User: The target is the flagellar protein FliT from Enterobacter agglomerans.

Target sequence: MPHNALLQTEDLLASSTELLAFATAEDWVNFGELMPQYMLRLQALCNVCFALNDPDAQAQIKPVMLRLQAQHDAVISHTRNRLDQLSYAVTSLQKSRNTARAYSDF

Starting minibinder: MSDDPKPPDPDDLLDLPGARRAFEEGRRLGLFIRAVILAFGSDDPEERPKIYQRARRLFRRFPR

Every structure and outcome here comes from computational prediction, with nothing measured in a lab.

Round one changes binder Ala35 to Pro, Val36 to Ala and Phe59 to Val. Ala35 touches the target's Phe50, Val36 its Cys46, Cys49, Phe50 and Met65, and Phe59 its Gln43. Any binding benefit?

Reply: None. It's a large predicted liability, and the starting design remains the incumbent. No reliable pose emerges, so there are no new contacts to read. Proline may disrupt the binder's first helix, while the smaller side chains offer less hydrophobic surface.

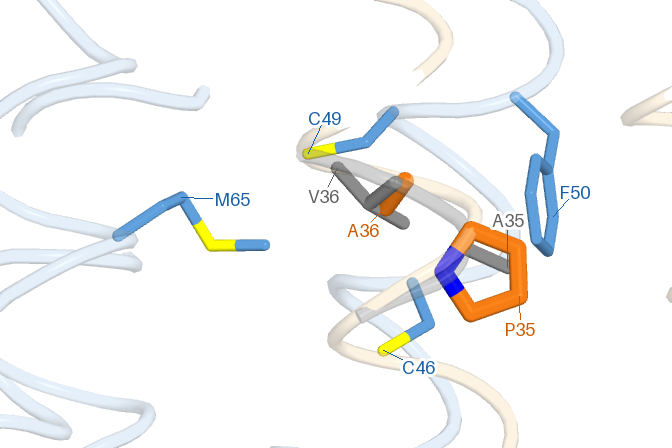
Val36 to Ala and Ala35 to Pro near target Cys46, Cys49, Phe50 and Met65, with old side chains gray, new ones orange and target residues blue. Dashes in these pictures mark polar contacts in a single prediction; the description keeps to bonds found in a majority of the models.

User: Do Asp15 to Glu and Glu25 to Asn give the target a stronger partner? The old residues only graze its Leu86 and Met39, respectively.

Reply: Yes, a stronger predicted partner, and the new incumbent. The pose shifts. Glu15 forms a salt bridge with target Arg82, hydrogen-bonds to Trp28 and touches Leu86, while Asn25 meets target Met35. Glutamate's longer reach may help despite the target's like-charged Glu26 nearby, but either substitution could be responsible.

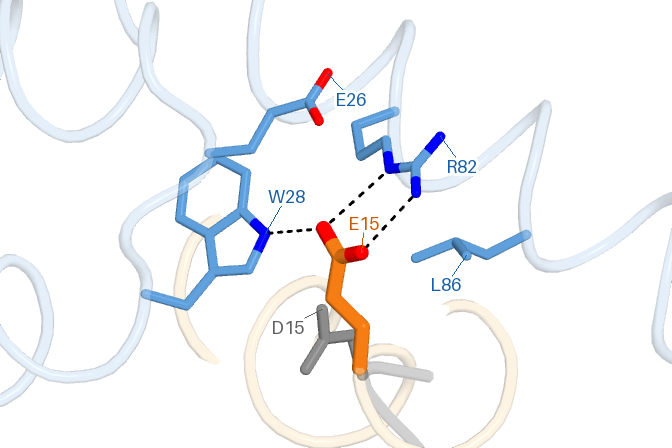
Asp15 to Glu near target Glu26, Trp28, Arg82 and Leu86, with the old binder laid onto the new pose.

User: Do Gly26 to Ala, Ile33 to Thr and Arg56 to Leu weaken or strengthen binding? Gly26 skims target Met35 and Ile76, Ile33 contacts Met65, Leu68, Gln69 and His72, and Arg56 hydrogen-bonds to Asn47.

Reply: They strengthen predicted binding, and all three join the incumbent. Ala26 rests against target Val75 and Ile76, Thr33 keeps Met65 and Gln69 while hydrogen-bonding to His72, and Leu56 meets Gln43. Alanine plausibly fills a small gap and steadies the helix, and threonine gives the histidine a polar partner.

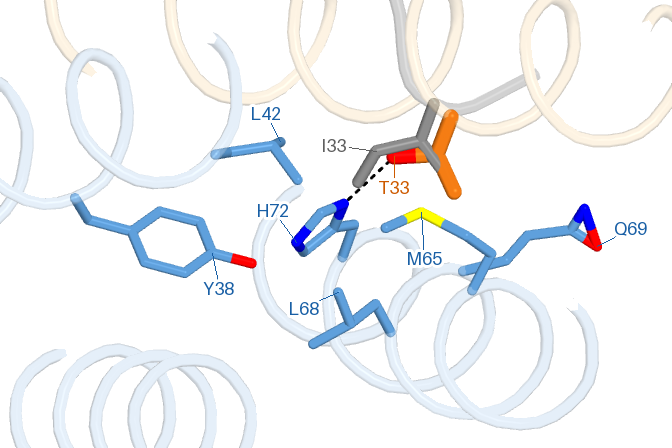
Ile33 to Thr beside target Met65, Leu68, Gln69 and His72.

User: If we make Phe23 to Thr and Leu29 to Tyr, do we lose affinity? Phe23 lies against target Thr79, Arg80 and Leu83, and Leu29 against Met35, Tyr38, Met39 and His72.

Reply: Yes, predicted affinity falls sharply, so both are dropped. Thr23 hydrogen-bonds to target Thr79 but gives up Arg80 and Leu83. Tyr29 retains only the methionines, suggesting that its ring fits less well than branched leucine.

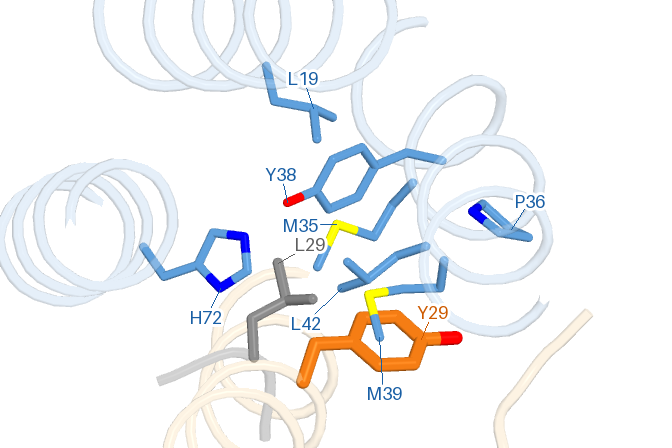
Leu29 to Tyr among target Met35, Tyr38, Met39 and His72.

User: Might Phe23 to Ala, Gly30 to Ser and Arg60 to Glu bind more poorly? Phe23 has those same contacts, Gly30 brushes target His72 and Ile76, and Arg60 brushes Gln43.

Reply: No, predicted binding is similar, and the incumbent stays. Ala23 keeps only target Thr79, Ser30 hydrogen-bonds to Asp73 and touches Ile76, and Glu60 makes no lasting contact. Either the phenyl ring is dispensable or serine compensates for it.

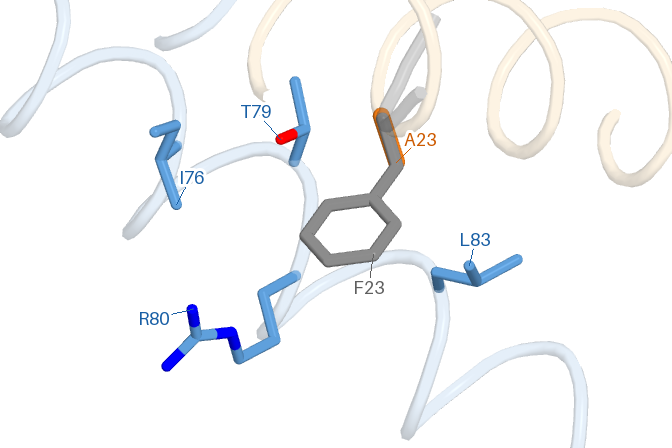
Phe23 to Ala near target Ile76, Thr79, Arg80 and Leu83.

User: Any benefit from Asp12 to Pro and Phe32 to Tyr? Asp12 touches target Leu86, and Phe32 touches Leu42 and Cys46.

Reply: No predicted benefit, no harm, and neither is kept. Pro12 meets target Ala89 and Leu93. Tyr32 preserves the ring's contacts and adds Met39 and a hydrogen bond to Gln43. Contacts lost elsewhere, including binder Asn25 with target Met39, may offset these gains.

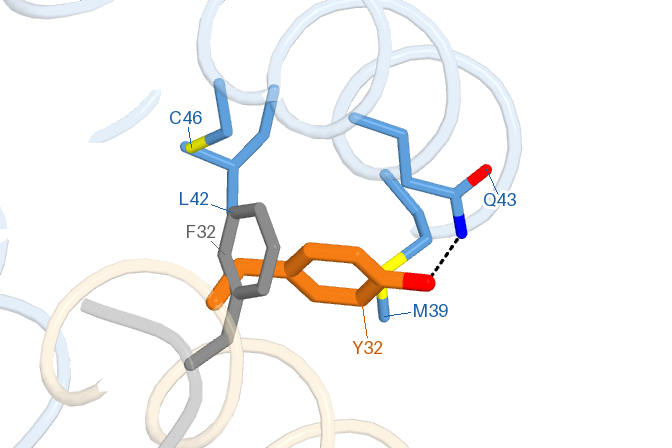
Phe32 to Tyr beside target Met39, Leu42, Gln43 and Cys46.

User: Do Ala19 to Val, Ala26 to Leu and Arg60 to Thr make a stronger partner? Ala19 sits against target Arg82 and Leu83, Ala26 against Val75 and Ile76, and Arg60 just reaches Gln43.

Reply: No, a far weaker one is predicted, so the incumbent holds. Val19 loses target Arg82, Leu26 adds Phe31, Met35 and Thr79, and Thr60 still only skims Gln43. The pose shifts, and binder Asp12 and Leu16 leave target Leu86. Extra bulk at these close-fitting alanine sites may push the helix aside.

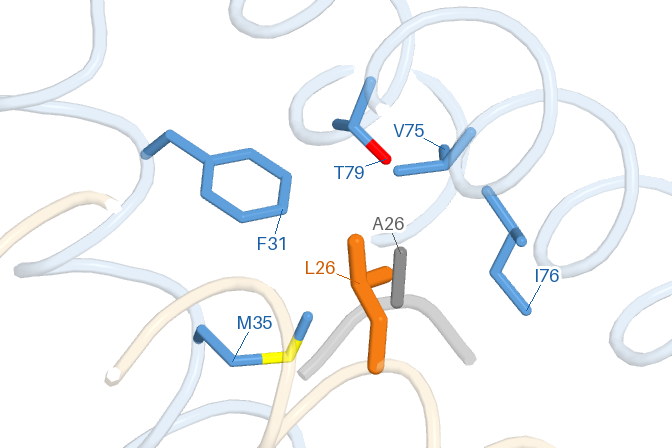
Ala26 to Leu among target Phe31, Met35, Val75, Ile76 and Thr79.

User: Do Pro5 to Val and Arg48 to Trp weaken or strengthen binding? Pro5, in a loop, has no stable target contact. Arg48, on the second helix, leans on target Phe50 and hydrogen-bonds to Gln58.

Reply: They weaken it in the prediction and are discarded. Val5 also stays clear of the target. Trp48 keeps target Phe50 but loses the Gln58 bond, and binder Phe40 loses target Lys62. Removing arginine's long, flexible hydrogen-bond donor is the likelier cause.

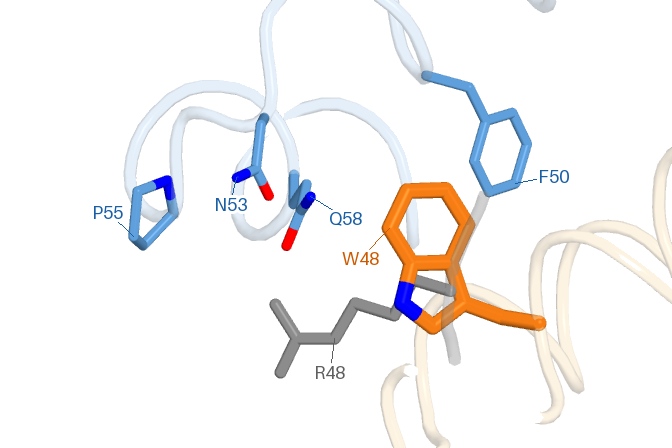
Arg48 to Trp near target Phe50 and Gln58.

User: With Phe40 to Tyr and Arg48 to Glu, do we lose affinity? Phe40 contacts target Cys49, Phe50, Gln58, Ile61 and Lys62, while Arg48 holds Phe50 and Gln58.

Reply: Yes, modelled affinity falls, and the incumbent stands. Tyr40 loses target Cys49 and Lys62, and Glu48 hardly reaches either of arginine's partners. The added hydroxyl may suit this largely hydrophobic site poorly, though losing arginine could be enough.

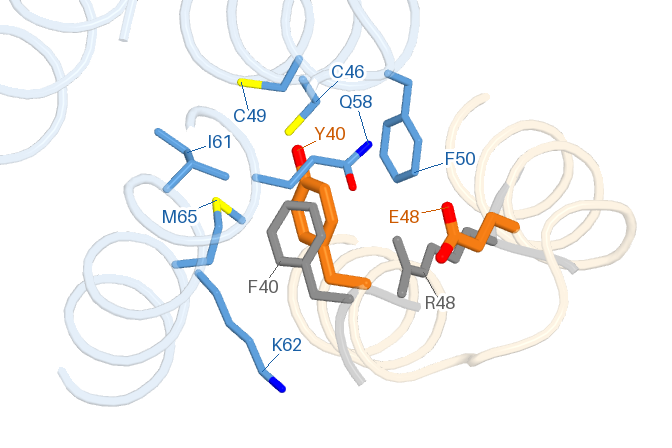
Phe40 to Tyr and Arg48 to Glu near target Cys49, Phe50, Gln58, Ile61 and Lys62.

User: Might Leu16 to Tyr and Leu29 to Gly bind more poorly? Leu16 touches target Leu86, and Leu29 sits among Met35, Tyr38, Met39 and His72.

Reply: Yes, poorer binding is expected, so neither is kept. Tyr16 spreads over target Leu83, Leu86, Ser87 and Val90, but Gly29 retains only faint contacts. Emptying leucine's niche and loosening the helix probably outweigh anything tyrosine adds.

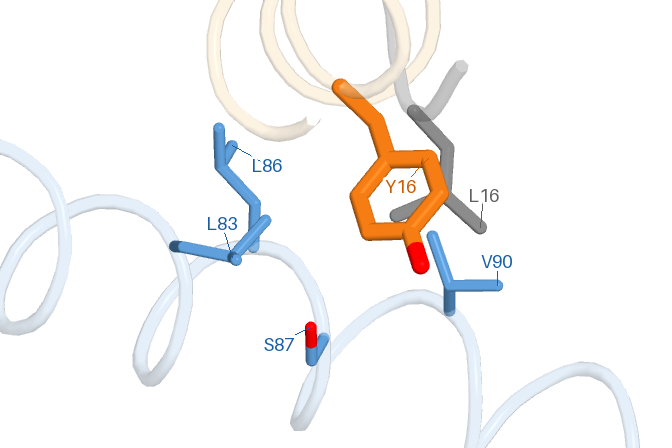
Leu16 to Tyr beside target Leu83, Leu86, Ser87 and Val90.

User: Any benefit from Phe23 to Leu, Leu29 to Phe and Phe40 to Met? These residues cover the patches around target Thr79, Tyr38 and Phe50, respectively.

Reply: None. The set is a large predicted liability and is dropped. Leu23 keeps its predecessor's contacts and adds target Ile76. Met40 trades target Cys49 and Gln58 for Met65. Phe29 gains a backbone hydrogen bond with target His72 but loses Tyr38, as tyrosine and glycine do there, which suggests leucine's shape matters.

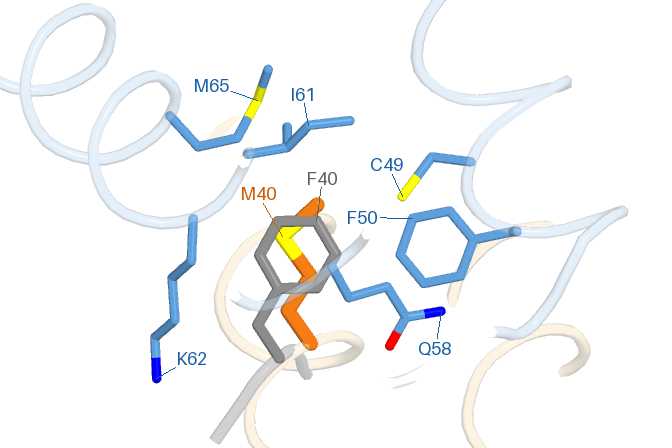
Phe40 to Met among target Cys49, Phe50, Gln58, Ile61, Lys62 and Met65.

User: Do Ala19 to Glu and Phe23 to Ile make a stronger partner? Ala19 contacts target Arg82 and Leu83, and Phe23 contacts Thr79, Arg80 and Leu83.

Reply: No, a weaker predicted one, leaving the incumbent in place. Glu19 forms a salt bridge with target Arg82 and touches Trp28, while Ile23 swaps Arg80 for Trp28, Phe31 and Arg82. However, binder Pro8, Asp12 and Leu13 lose target contacts. A larger residue at 19 may again unseat that end of the binder.

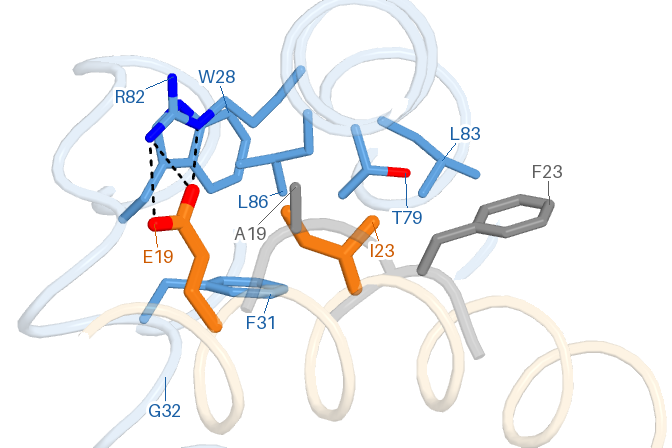
Phe23 to Ile and Ala19 to Glu near target Trp28, Phe31, Thr79, Arg82 and Leu83.

User: Do Asn25 to Ile, Arg28 to Lys and Arg48 to Leu weaken or strengthen binding? Asn25 touches target Met35 and Met39, Arg28 touches Met39, and Arg48 holds Phe50 and Gln58.

Reply: They greatly weaken predicted binding, and none is retained. Ile25 keeps only target Met35, Lys28 has no lasting contact, and Leu48 keeps only Phe50. Uncovering target Met39 while losing the Gln58 bond may explain the large drop.

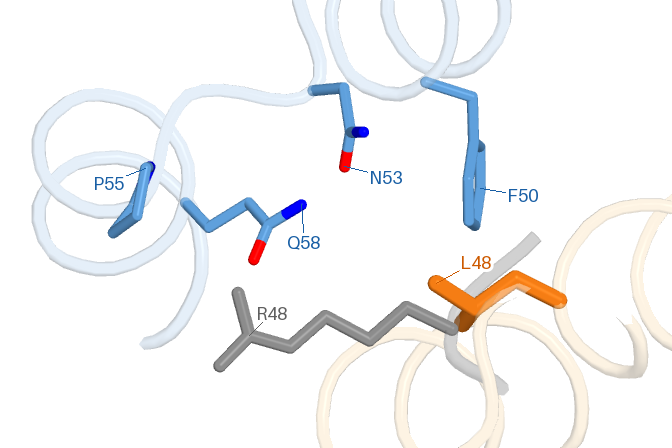
Arg48 to Leu near target Phe50 and Gln58.

User: If we make Asp12 to Phe and Arg48 to Asp, do we lose affinity? Asp12 rests on target Leu86, and Arg48 again holds Phe50 and Gln58.

Reply: Yes, computed affinity falls, so the incumbent stays. Phe12 adds target Ala89 and Val90, but short Asp48 only grazes Phe50 and misses Gln58. Binder Val36 also loses target Phe50. Every Arg48 replacement so far loses the Gln58 bond and fares worse, implicating it, though none comes alone.

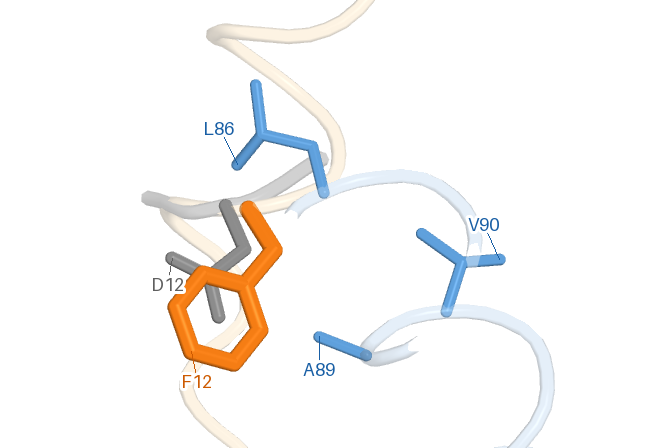
Asp12 to Phe beside target Leu86, Ala89 and Val90.

User: Might Phe40 to Met with Leu56 to Ile bind more poorly? Phe40 spans target Cys49, Phe50, Gln58, Ile61 and Lys62, and Leu56 touches Gln43.

Reply: No, binding should be similar by prediction, and the incumbent is unchanged. Met40 contacts target Phe50, Ile61, Lys62 and Met65, while Ile56 skims Gln43 and Asn47. A flexible hydrophobic chain seems adequate at 40, so the earlier drop with Met40 probably comes from the substitutions at 23 or 29.

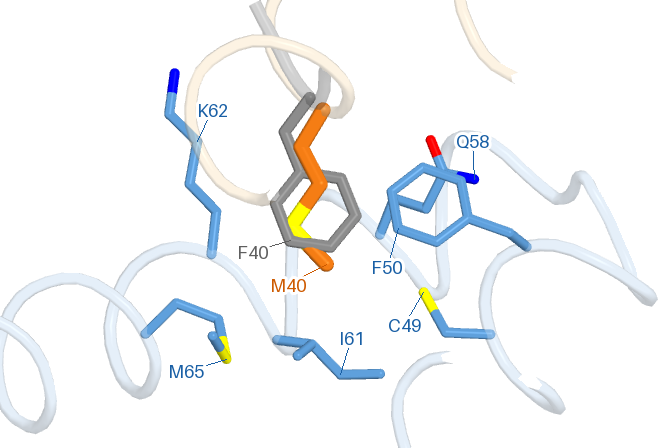
Phe40 to Met near target Phe50, Ile61, Lys62 and Met65.

User: Any benefit from Ala19 to Gly and Arg60 to Tyr? Ala19 meets target Arg82 and Leu83, and Arg60 brushes Gln43.

Reply: No predicted benefit or harm, so neither is adopted. Gly19 makes only light contact, while Tyr60 hydrogen-bonds to target Gln43. Binder Pro10 gains target Leu93, Gln94 and Arg97 as Asp12 and Leu16 leave Leu86. These changes may cancel, and shrinking residue 19 appears better tolerated than enlarging it.

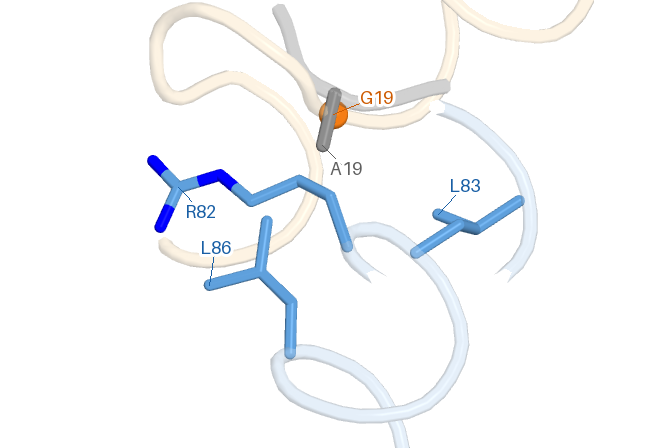
Ala19 to Gly near target Arg82, Leu83 and Leu86.

User: Do Phe40 to Leu and Pro49 to Gln make a stronger partner? Phe40 contacts target Cys49, Phe50, Gln58, Ile61 and Lys62, and Pro49 grazes Phe50 and Asn53.

Reply: Yes, a stronger predicted partner, which becomes the incumbent. Leu40 keeps target Phe50, Gln58 and Lys62, and Gln49 hydrogen-bonds to the backbone of target Phe50. Proline cannot donate such a bond, so glutamine may supply the gain while leucine preserves enough hydrophobic contact, but their effects aren't separated.

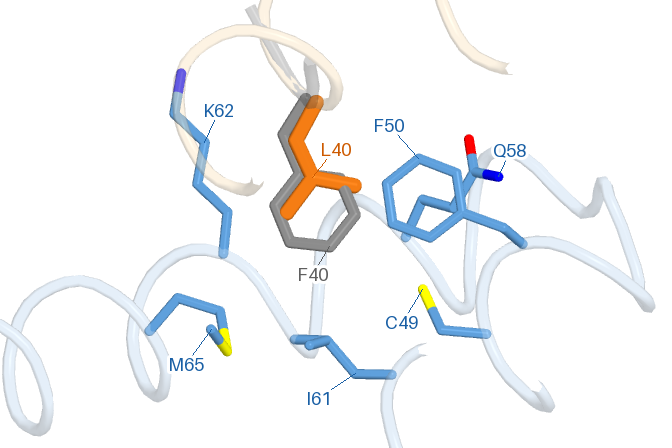
Phe40 to Leu near target Phe50, Gln58 and Lys62.

User: Which design is best overall, and what does this target want?

Reply: That last incumbent is best, with a confidently modelled interface and far better predicted binding than the start. It carries Asp15 to Glu, Glu25 to Asn, Gly26 to Ala, Ile33 to Thr, Phe40 to Leu, Pro49 to Gln and Arg56 to Leu.

Final sequence: MSDDPKPPDPDDLLELPGARRAFENARRLGLFTRAVILALGSDDPEERQKIYQRALRLFRRFPR

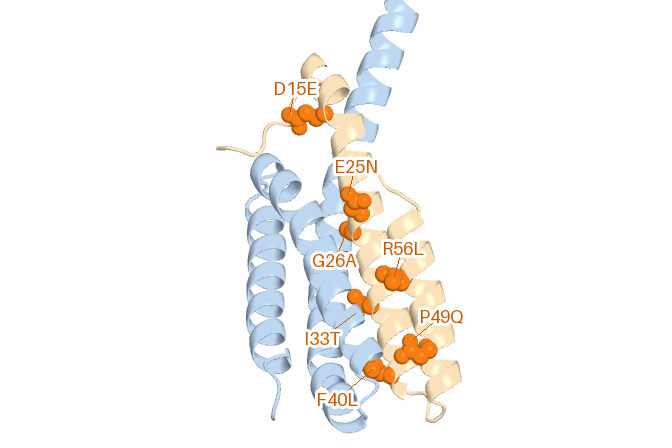
The final complex, with the target pale blue, the binder pale orange and side chains that differ from the start as orange spheres.

The predictions favor a long helix with well-fitted hydrophobic side chains: binder Leu29 against target Met35, Tyr38 and His72, Phe32 and Val36 around target Cys46, and a nonpolar residue such as Leu40 by target Phe50. Small residues suit binder position 19, facing target Arg82 and Leu83, and position 26, facing Val75 and Ile76.

They also favor well-placed polar partners: binder Glu15 for target Arg82, Thr33 for His72, Arg48 for Gln58 and Gln49 for the Phe50 backbone. Binder positions 12 and 60 appear more forgiving.

They disfavor aromatics or glycine at 29, bulk at 19 and 26, replacing Arg48, and a mid-helix proline combined with smaller hydrophobic neighbors. Because every round combines substitutions, these individual preferences remain inferences.